# A helical minibinder against a Bradyrhizobium Aha1-like protein

The surface this binder covers is mostly the face of a β-sheet, where leucines, a valine and alanines lie among serines and threonines, with charged side chains and some helical residues nearby. It belongs to the Activator of Hsp90 ATPase homologue 1/2-like C-terminal domain-containing protein from Bradyrhizobium. The binder has 65 residues and meets it mainly through its second and third helices.

Target sequence: MRDASQTDRTHSAARLIRATQDAIYDAFIQPEKLVRWLPPDKASGEIRHFDPREGGRFEIVLTFALAPGKSSEHEDVVRGHFLRILPGKLIVQAVDFVSDRPEFAGTMTMTWALSAAADGTLVSLLAENVPVGISRADHELGMASTLENLARHVE

Starting binder: MMTTKELIEEIEKLIKFKNQSGEGKRIALVLEGIKKILREALQNGFELPDDIVRYLEGAIEMLKQ

A model of the two together, with the target as the first chain:
């Protein structure tokens, strides 16, 4: 997999969602709603902590259940905190993957931008400083799947 | 620190640069969204909090690479 290039460590997705900025923001900050759409296709989620305010912490487990039983081998555990929240417009998170493997080390920054469009809201997702062990192609497919699930939830 | 207008100008330069490649076009679309948020703030006389400006300055510098 590629490493070192800024483009390889910057992942992005965007989708026009036919819902208001407030409806989309609400679906993010309510953990009982978030857990329904955040996991990408063929994954499920559990929210262990979720305090959606500046400085608030979160920990989320994504489980990829293509085989019977769930194990750490099939889980992504992400933890972090909210760096900045501009309600209905911008959510910035510092995100770590909980792993002892060095290719997943480091803190990435995840930005959710909700901007007005004629038919709804353009939801933009930017991940920066993504750990080198995470494939851009796979991650961007997951991000797009997450945005499709968000659209189904709020439309 | 940059003003909101200066941030918009830097983002516009990045959008032009990123639109030169397929991978960059996806990033440019994200930047268009952020630019709309900044333009709304400017139109409404809303000053961005300083920590948002510093975050955007850092994101812009990272994306120039």
């Amino acid at each position: 997999m590629r490493d070192a290039s800024q483009t390889d460590r910057t992942h992005s997705a965007a989708r026009l969602i036919r819902a208001t900025q407030d409806a989309i923001y609400d679906a993010f900050i309510q953990p009982e709603k978030l857990v329904r759409w955040l996991p990408p296709d063929k994954a499920s989620g559990e929210i262990r902590h979720f305090d959606p305010r500046e400085g608030g912490r979160f920990e989320i487990v994504l489980t990829f259940a293509l085989a019977p039983g769930k194990s750490s081998e099939h889980e992504d555990v992400v933890r972090g905190h909210f760096l900045r929240i501009l309600p209905g417009k911008l959510i910035v998170q510092a995100v770590d993957f909980v792993s002892d493997r060095p290719e997943f080390a480091g803190t990435m920054t995840m930005t959710w931008a909700l901007s007005a469009a004629a038919d709804g809201t353009l939801v933009s997702l930017l991940a920066e400083n993504v750990p080198v062990g995470i494939s851009r192609a796979d991650h961007e497919l997951g991000m797009a799947s997450t945005l499709e699930n968000l659209a189904r939830h709020v439309e | 620190m940059m003003t909101t207008k200066e941030l918009i100008e830097e983002i516009e330069k990045l959008i032009k640069f990123k639109n030169q490649s397929g991978e960059g076009k996806r990033i440019a679309l994200v930047l268009e969204g952020i630019k709309k948020i900044l333009r709304e703030a400017l139109q409404n006389g809303f000053e961005l909090p300083d920590d948002i400006v510093r975050y955007l300055e850092g994101a812009i510098e990272m994306l120039k690479q």

All structures and binding effects here are computed predictions, not experimental measurements. Each candidate mutates the baseline, meaning the best binder so far, and is compared with it.

1. The first candidate is Glu23Pro+Gly33Asn, both in helix 2. Glu23 forms a salt bridge with target Arg136, while Gly33 only grazes target Ser115, Leu122 and Ser124. Checked in silico, the pair looks like a large upgrade, and it becomes the baseline. Pro23 still rests on Arg136, without the salt bridge. Asn33 hydrogen-bonds to both serines and to the target backbone at Ala113, Ser115 and Leu122. Those bonds look attractive, but this candidate alone cannot tell us which mutation is responsible.

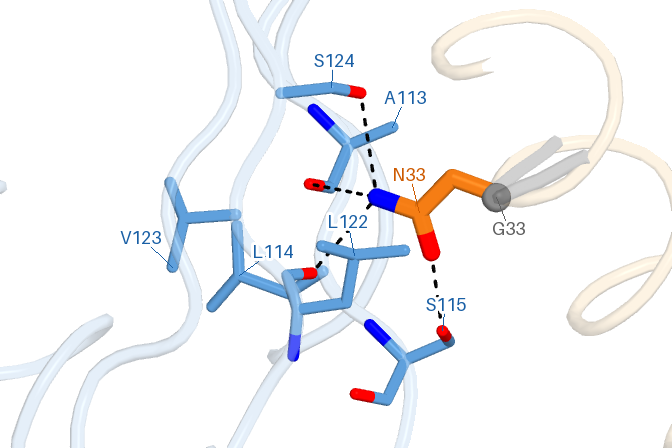
Gly33Asn, with the old residue in gray and the new in orange, beside target Ala113, Ser115, Leu122 and Ser124 in blue. Throughout, dashed lines are the polar contacts of just the one model drawn; only those that persist from model to model count as bonds in the text.

2. Asn33Gly removes the side chain making those hydrogen bonds and leaves Pro23 in place. Per the model, it probably enhances recognition of the target, and it is kept. Gly33 makes little contact itself, but binder Lys36 now reaches target Ala116, and binder Ile37 regains target Ser115. Glycine presumably lets the helix settle closer to the sheet. The baseline now differs from the start only by Glu23Pro, so the large predicted gain belongs to proline, though its contacts do not explain why.

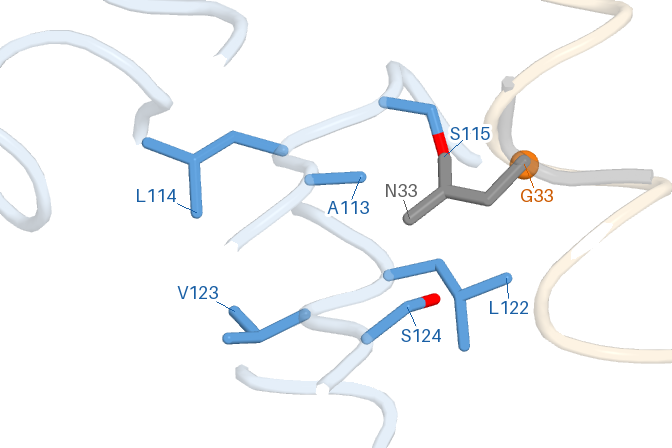
Asn33Gly opposite target Ala113, Ser115, Leu122 and Ser124.

3. Next comes Arg26Glu+Asp50Glu. Arg26, in helix 2, lies on target Ser12 and Ala13, hydrogen-bonds to the Ser12 backbone and pairs with target Glu140, despite the nearby positive charge of target Arg136. Asp50, in helix 3, has no consistent partner. The two mutations likely make a far looser binder, and the baseline stands. Glu26 merely brushes Ser12, and Glu50 finds no partner either. Losing the arginine's interactions is a plausible cause, although the pair does not isolate it.

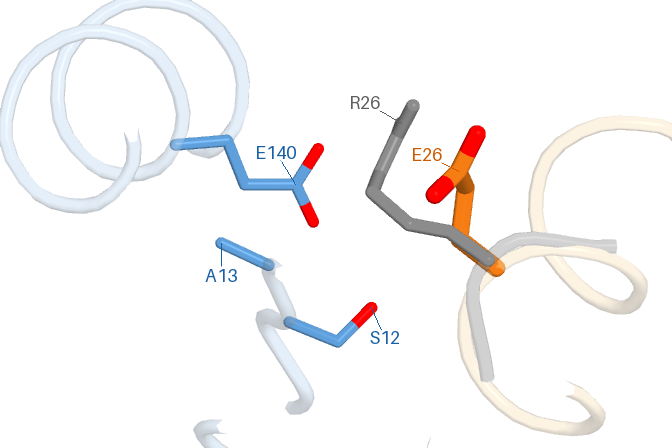
Arg26Glu with target Ser12, Ala13 and Glu140.

4. Asp51Glu+Ala59His changes helix 3. Asp51 holds target Arg84 through packing, a salt bridge and a backbone hydrogen bond, close to the like charge of target Glu54. Ala59 just reaches target Glu128. This candidate's predicted affinity sinks far below the baseline, and it is dropped. Glu51 keeps the Arg84 interactions, and His59 leans on target Leu126 and hydrogen-bonds to Glu128. However, binder Tyr55 loses its packing against target Leu90 and Thr111, so the added bulk may unseat the middle of the helix.

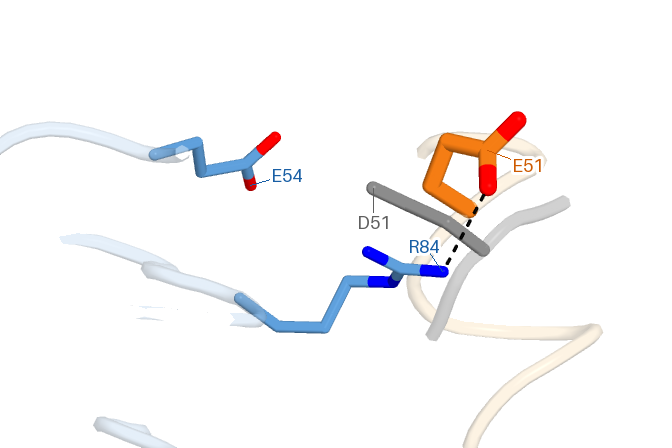
Asp51Glu with target Glu54 and Arg84.

5. Gly33Ala adds a methyl group where glycine skims target Ser115 and Leu122. The modelled consequence is that binding worsens sharply, so glycine stays. Ala33 makes only glancing contacts, while binder Ile37 loses target Leu114 and Ser115, and binder Phe46 loses target Leu86. Alanine usually stabilizes a helix, but both alanine and asparagine cost neighboring contacts here, suggesting that the best fit leaves no room for a side chain.

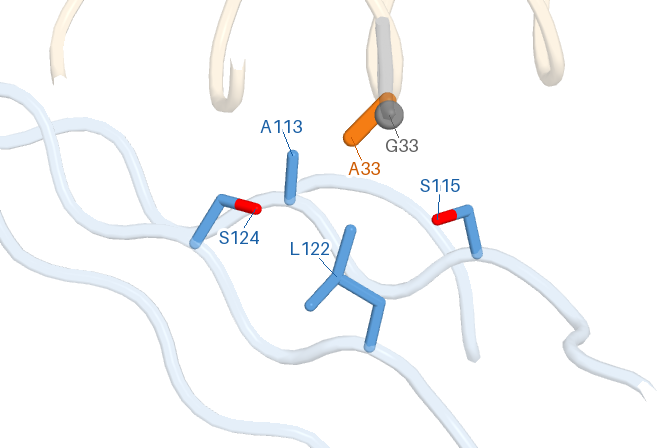
Gly33Ala facing target Ala113, Ser115, Leu122 and Ser124.

6. Glu40Tyr+Tyr55His alters both interface helices. Glu40 lightly touches target Ala116, whereas Tyr55 lies across target Leu90, Val92 and Thr111 and hydrogen-bonds to that threonine. The binder with these mutations is predicted to be a much weaker hit and is set aside. It cannot be placed reliably on the target, so there are no new contacts to read. Histidine may be too small and polar to cover tyrosine's patch, but Tyr40 could also be at fault.

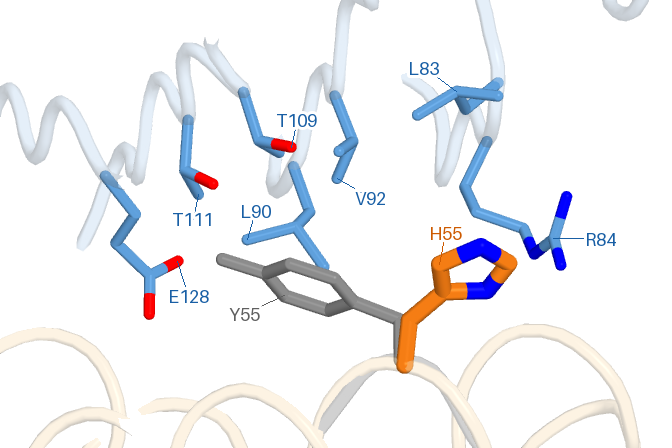
Tyr55His laid onto the baseline's pose, with target Leu90, Val92 and Thr111.

7. Ile37Asp replaces the helix 2 side chain that nestles against target Lys89, Ala113, Leu114 and Ser115. In silico it looks like a large downgrade, and it is not kept. Again the binding arrangement is uncertain. Aspartate probably gives up nonpolar packing and is costly to shield from water, even with a lysine nearby.

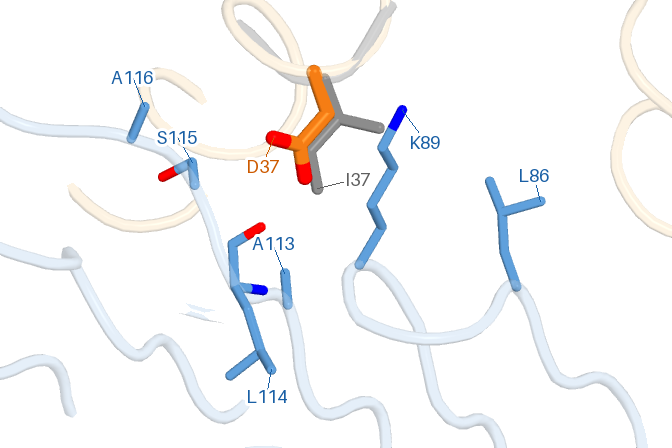
Ile37Asp laid onto the baseline's pose, with target Lys89, Ala113, Leu114 and Ser115.

8. Asp51Asn+Arg54Glu returns to helix 3. Asp51 pairs with target Arg84 but sits near target Glu54, and the binder's own Arg54 has no stable contact. Per the model, the pair probably improves recognition, and both mutations join the baseline. Asn51 gives up the salt bridge, keeps the packing and backbone hydrogen bond with Arg84, and adds a hydrogen bond to target Glu54. Binder Glu54 grazes Arg84, and binder Pro49 now meets target Leu86. The amide may turn a repulsion into a useful bond while the new glutamate suits Arg84 better, but their contributions cannot be separated.

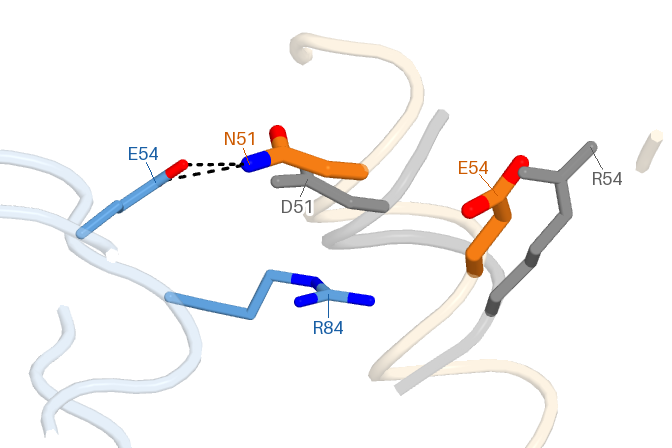
Asp51Asn+Arg54Glu beside the target's Glu54 and Arg84.

9. Arg26Glu now comes alone, with the arginine paired to target Glu140 and close to target Arg136. It likely makes the binder looser than the baseline, so Arg26 remains. Glu26 has only a faint contact with target Ser12. The salt bridge is apparently worth more than relief from Arg136, and an acid here may also be repelled by Glu140.

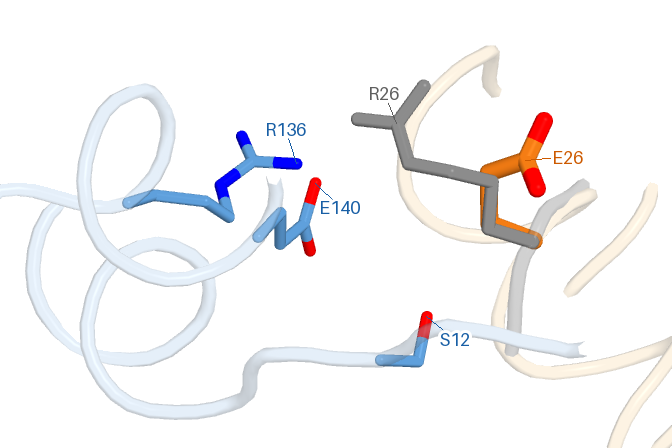
Arg26Glu with target Ser12, Arg136 and Glu140.

10. Met62Arg sits late in helix 3, where methionine brushes target Gln6, Glu128 and Asn129. The candidate's computed affinity rises above the baseline, and Arg62 is carried forward. It forms a salt bridge with Glu128 and a backbone hydrogen bond with Gln6. A long, positively charged side chain seems better matched to this polar patch than a nonpolar one.

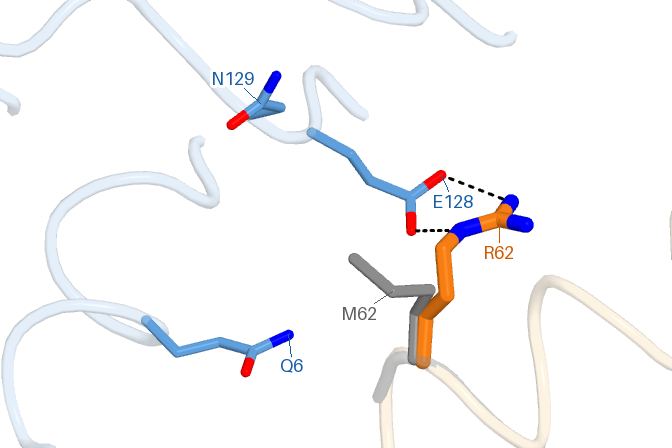
Met62Arg with target Gln6, Glu128 and Asn129.

11. Ile27Leu+Arg62Met changes a helix 2 residue resting on target Thr10 and removes the arginine bonded to target Gln6 and Glu128. The predicted consequence is that binding worsens, and neither mutation is kept. Leu27 leaves Thr10 and only skims target Ser12 and Leu126, while Met62 returns to its marginal contacts. Undoing the previous gain could account for the result, so the cost of leucine itself is unclear.

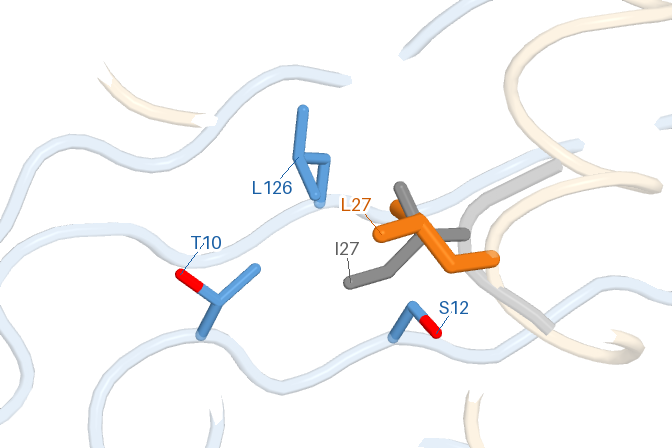
Ile27Leu with target Thr10, Ser12 and Leu126.

12. Leu29Arg+Ile37Lys puts two positive charges on helix 2. Leu29 covers target Ala14, and Ile37 lies against target Lys89 and Ala113 through Ser115. This binder is modelled as a far weaker hit, leaving the baseline unchanged. No dependable placement emerges. Both mutations put charge into nonpolar contacts, and Lys37 may also repel Lys89, so either could be responsible.

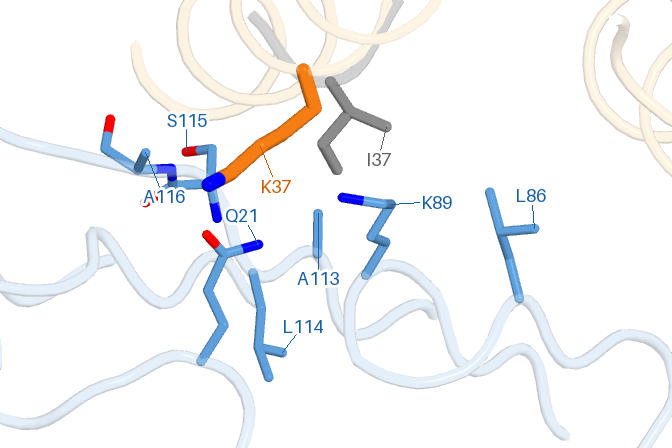
Ile37Lys laid onto the baseline's pose, with target Lys89, Ala113, Leu114 and Ser115.

13. Ile37Val trims one carbon from that same side chain, which spans target Lys89 and Ala113 through Ser115. Checked computationally, it looks like a downgrade, and isoleucine stays. Val37 still reaches Lys89 and Ser115 but loses Ala113 and Leu114, and binder Lys36 slips off target Ala116. The site appears to need isoleucine's reach as well as its nonpolar character.

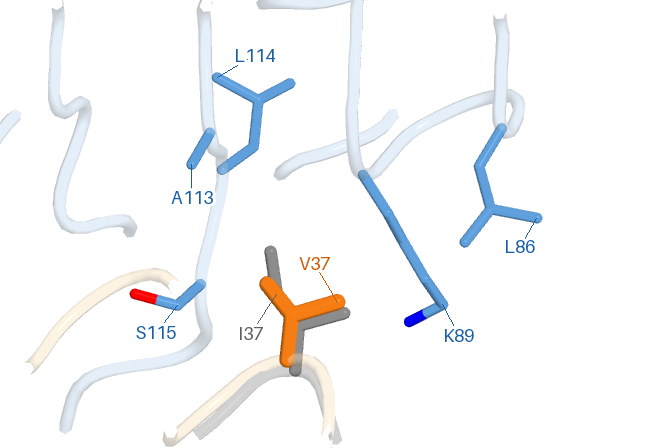
Ile37Val with target Lys89, Ala113, Leu114 and Ser115.

14. In Ile27Thr+Glu40Arg, the original isoleucine rests on target Thr10 and the glutamate grazes target Lys89 and Ala116. Per the model, the pair probably impairs recognition severely, and it is discarded. Thr27 trades the Thr10 packing for a hydrogen bond to target Ser12, Arg40 has no lasting contact, and binder Ile52 loses target Leu86. Lost packing and a positive charge near Lys89 may both contribute.

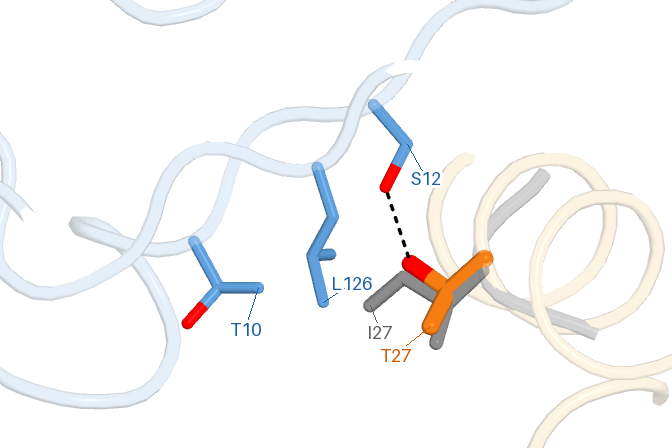
Ile27Thr with target Thr10, Ser12 and Leu126.

15. Glu40Arg alone reverses the charge beside target Lys89 and Ala116. It is expected to make a looser binder than the baseline, so Glu40 is retained. Arg40 just reaches Ala116, and binder Lys36 loses its packing there. An acid probably suits the neighborhood of Lys89 better. The drop is smaller than for the previous pair, suggesting that Ile27Thr adds a cost of its own.

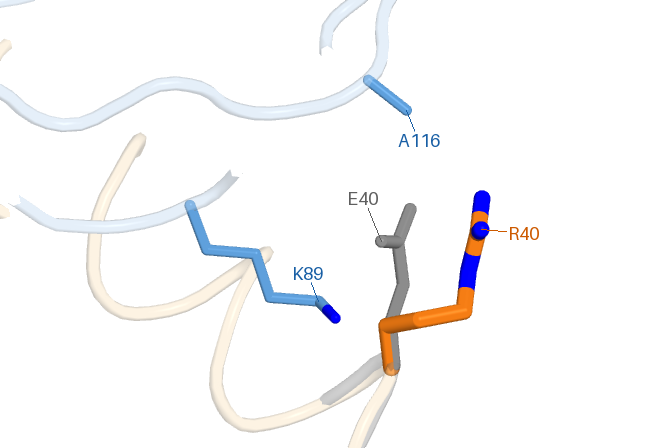
Glu40Arg with target Lys89 and Ala116.

16. Lys36Phe puts an aromatic ring in helix 2, where lysine lies along target Ser115 and Ala116. Predicted affinity stays about level, and the baseline keeps lysine. Phe36 covers the same two residues, which suggests that this contact depends on the side chain's carbon surface more than its charge.

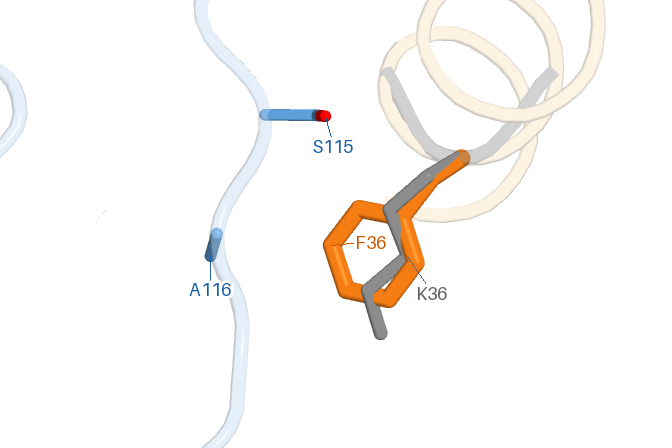
Lys36Phe with target Ser115 and Ala116.

17. Gln65Asn shortens the binder's C-terminal side chain, which lightly touches target Gln6. In the model, binding roughly holds, and the baseline is unchanged. Asn65 only brushes target Asp3 and Gln6, so this end of the chain probably contributes little with either amide.

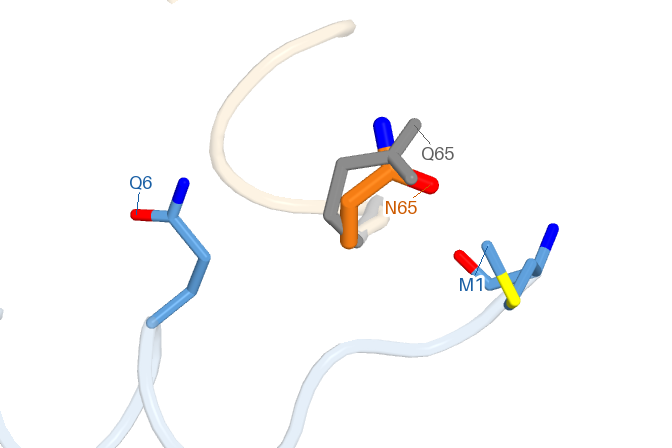
Gln65Asn with target Met1 and Gln6.

The best design overall is candidate 10, which carries Glu23Pro+Asp51Asn+Arg54Glu+Met62Arg. It is predicted to bind far better than the start, and its interface is modelled with confidence.

Final binder: MMTTKELIEEIEKLIKFKNQSGPGKRIALVLEGIKKILREALQNGFELPDNIVEYLEGAIERLKQ

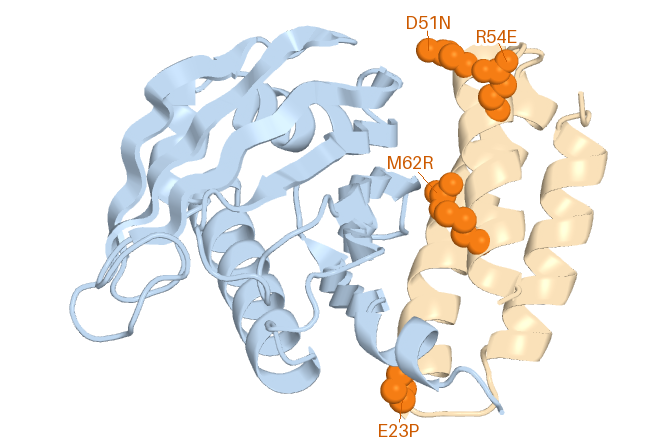
The whole final complex, with the target in pale blue, the binder in pale orange and side chains that differ from the start as orange spheres.

For this target, the predictions favor two helices lying close against the sheet, with nonpolar packing supported by well-placed polar groups. On the binder's helix 2, that means glycine at 33, a full-length isoleucine at 37 and probably isoleucine at 27. Proline is strongly preferred to glutamate at 23, while position 36 accepts lysine or phenylalanine. Binder Leu29, Val30, Phe46, Pro49, Ile52 and Tyr55 supply further packing, though none is tested alone.

Among the polar positions, the predictions favor binder Arg26 facing target Glu140, binder Arg62 facing target Glu128, and binder Glu40 near target Lys89. They also favor the binder's Asn51 and Glu54 together near target Arg84. They argue against adding a side chain at 33, shortening or charging 37, and reversing the charge at 26 or 40. A new hydrogen bond is not enough to recommend a mutation here, especially when packing is lost in exchange.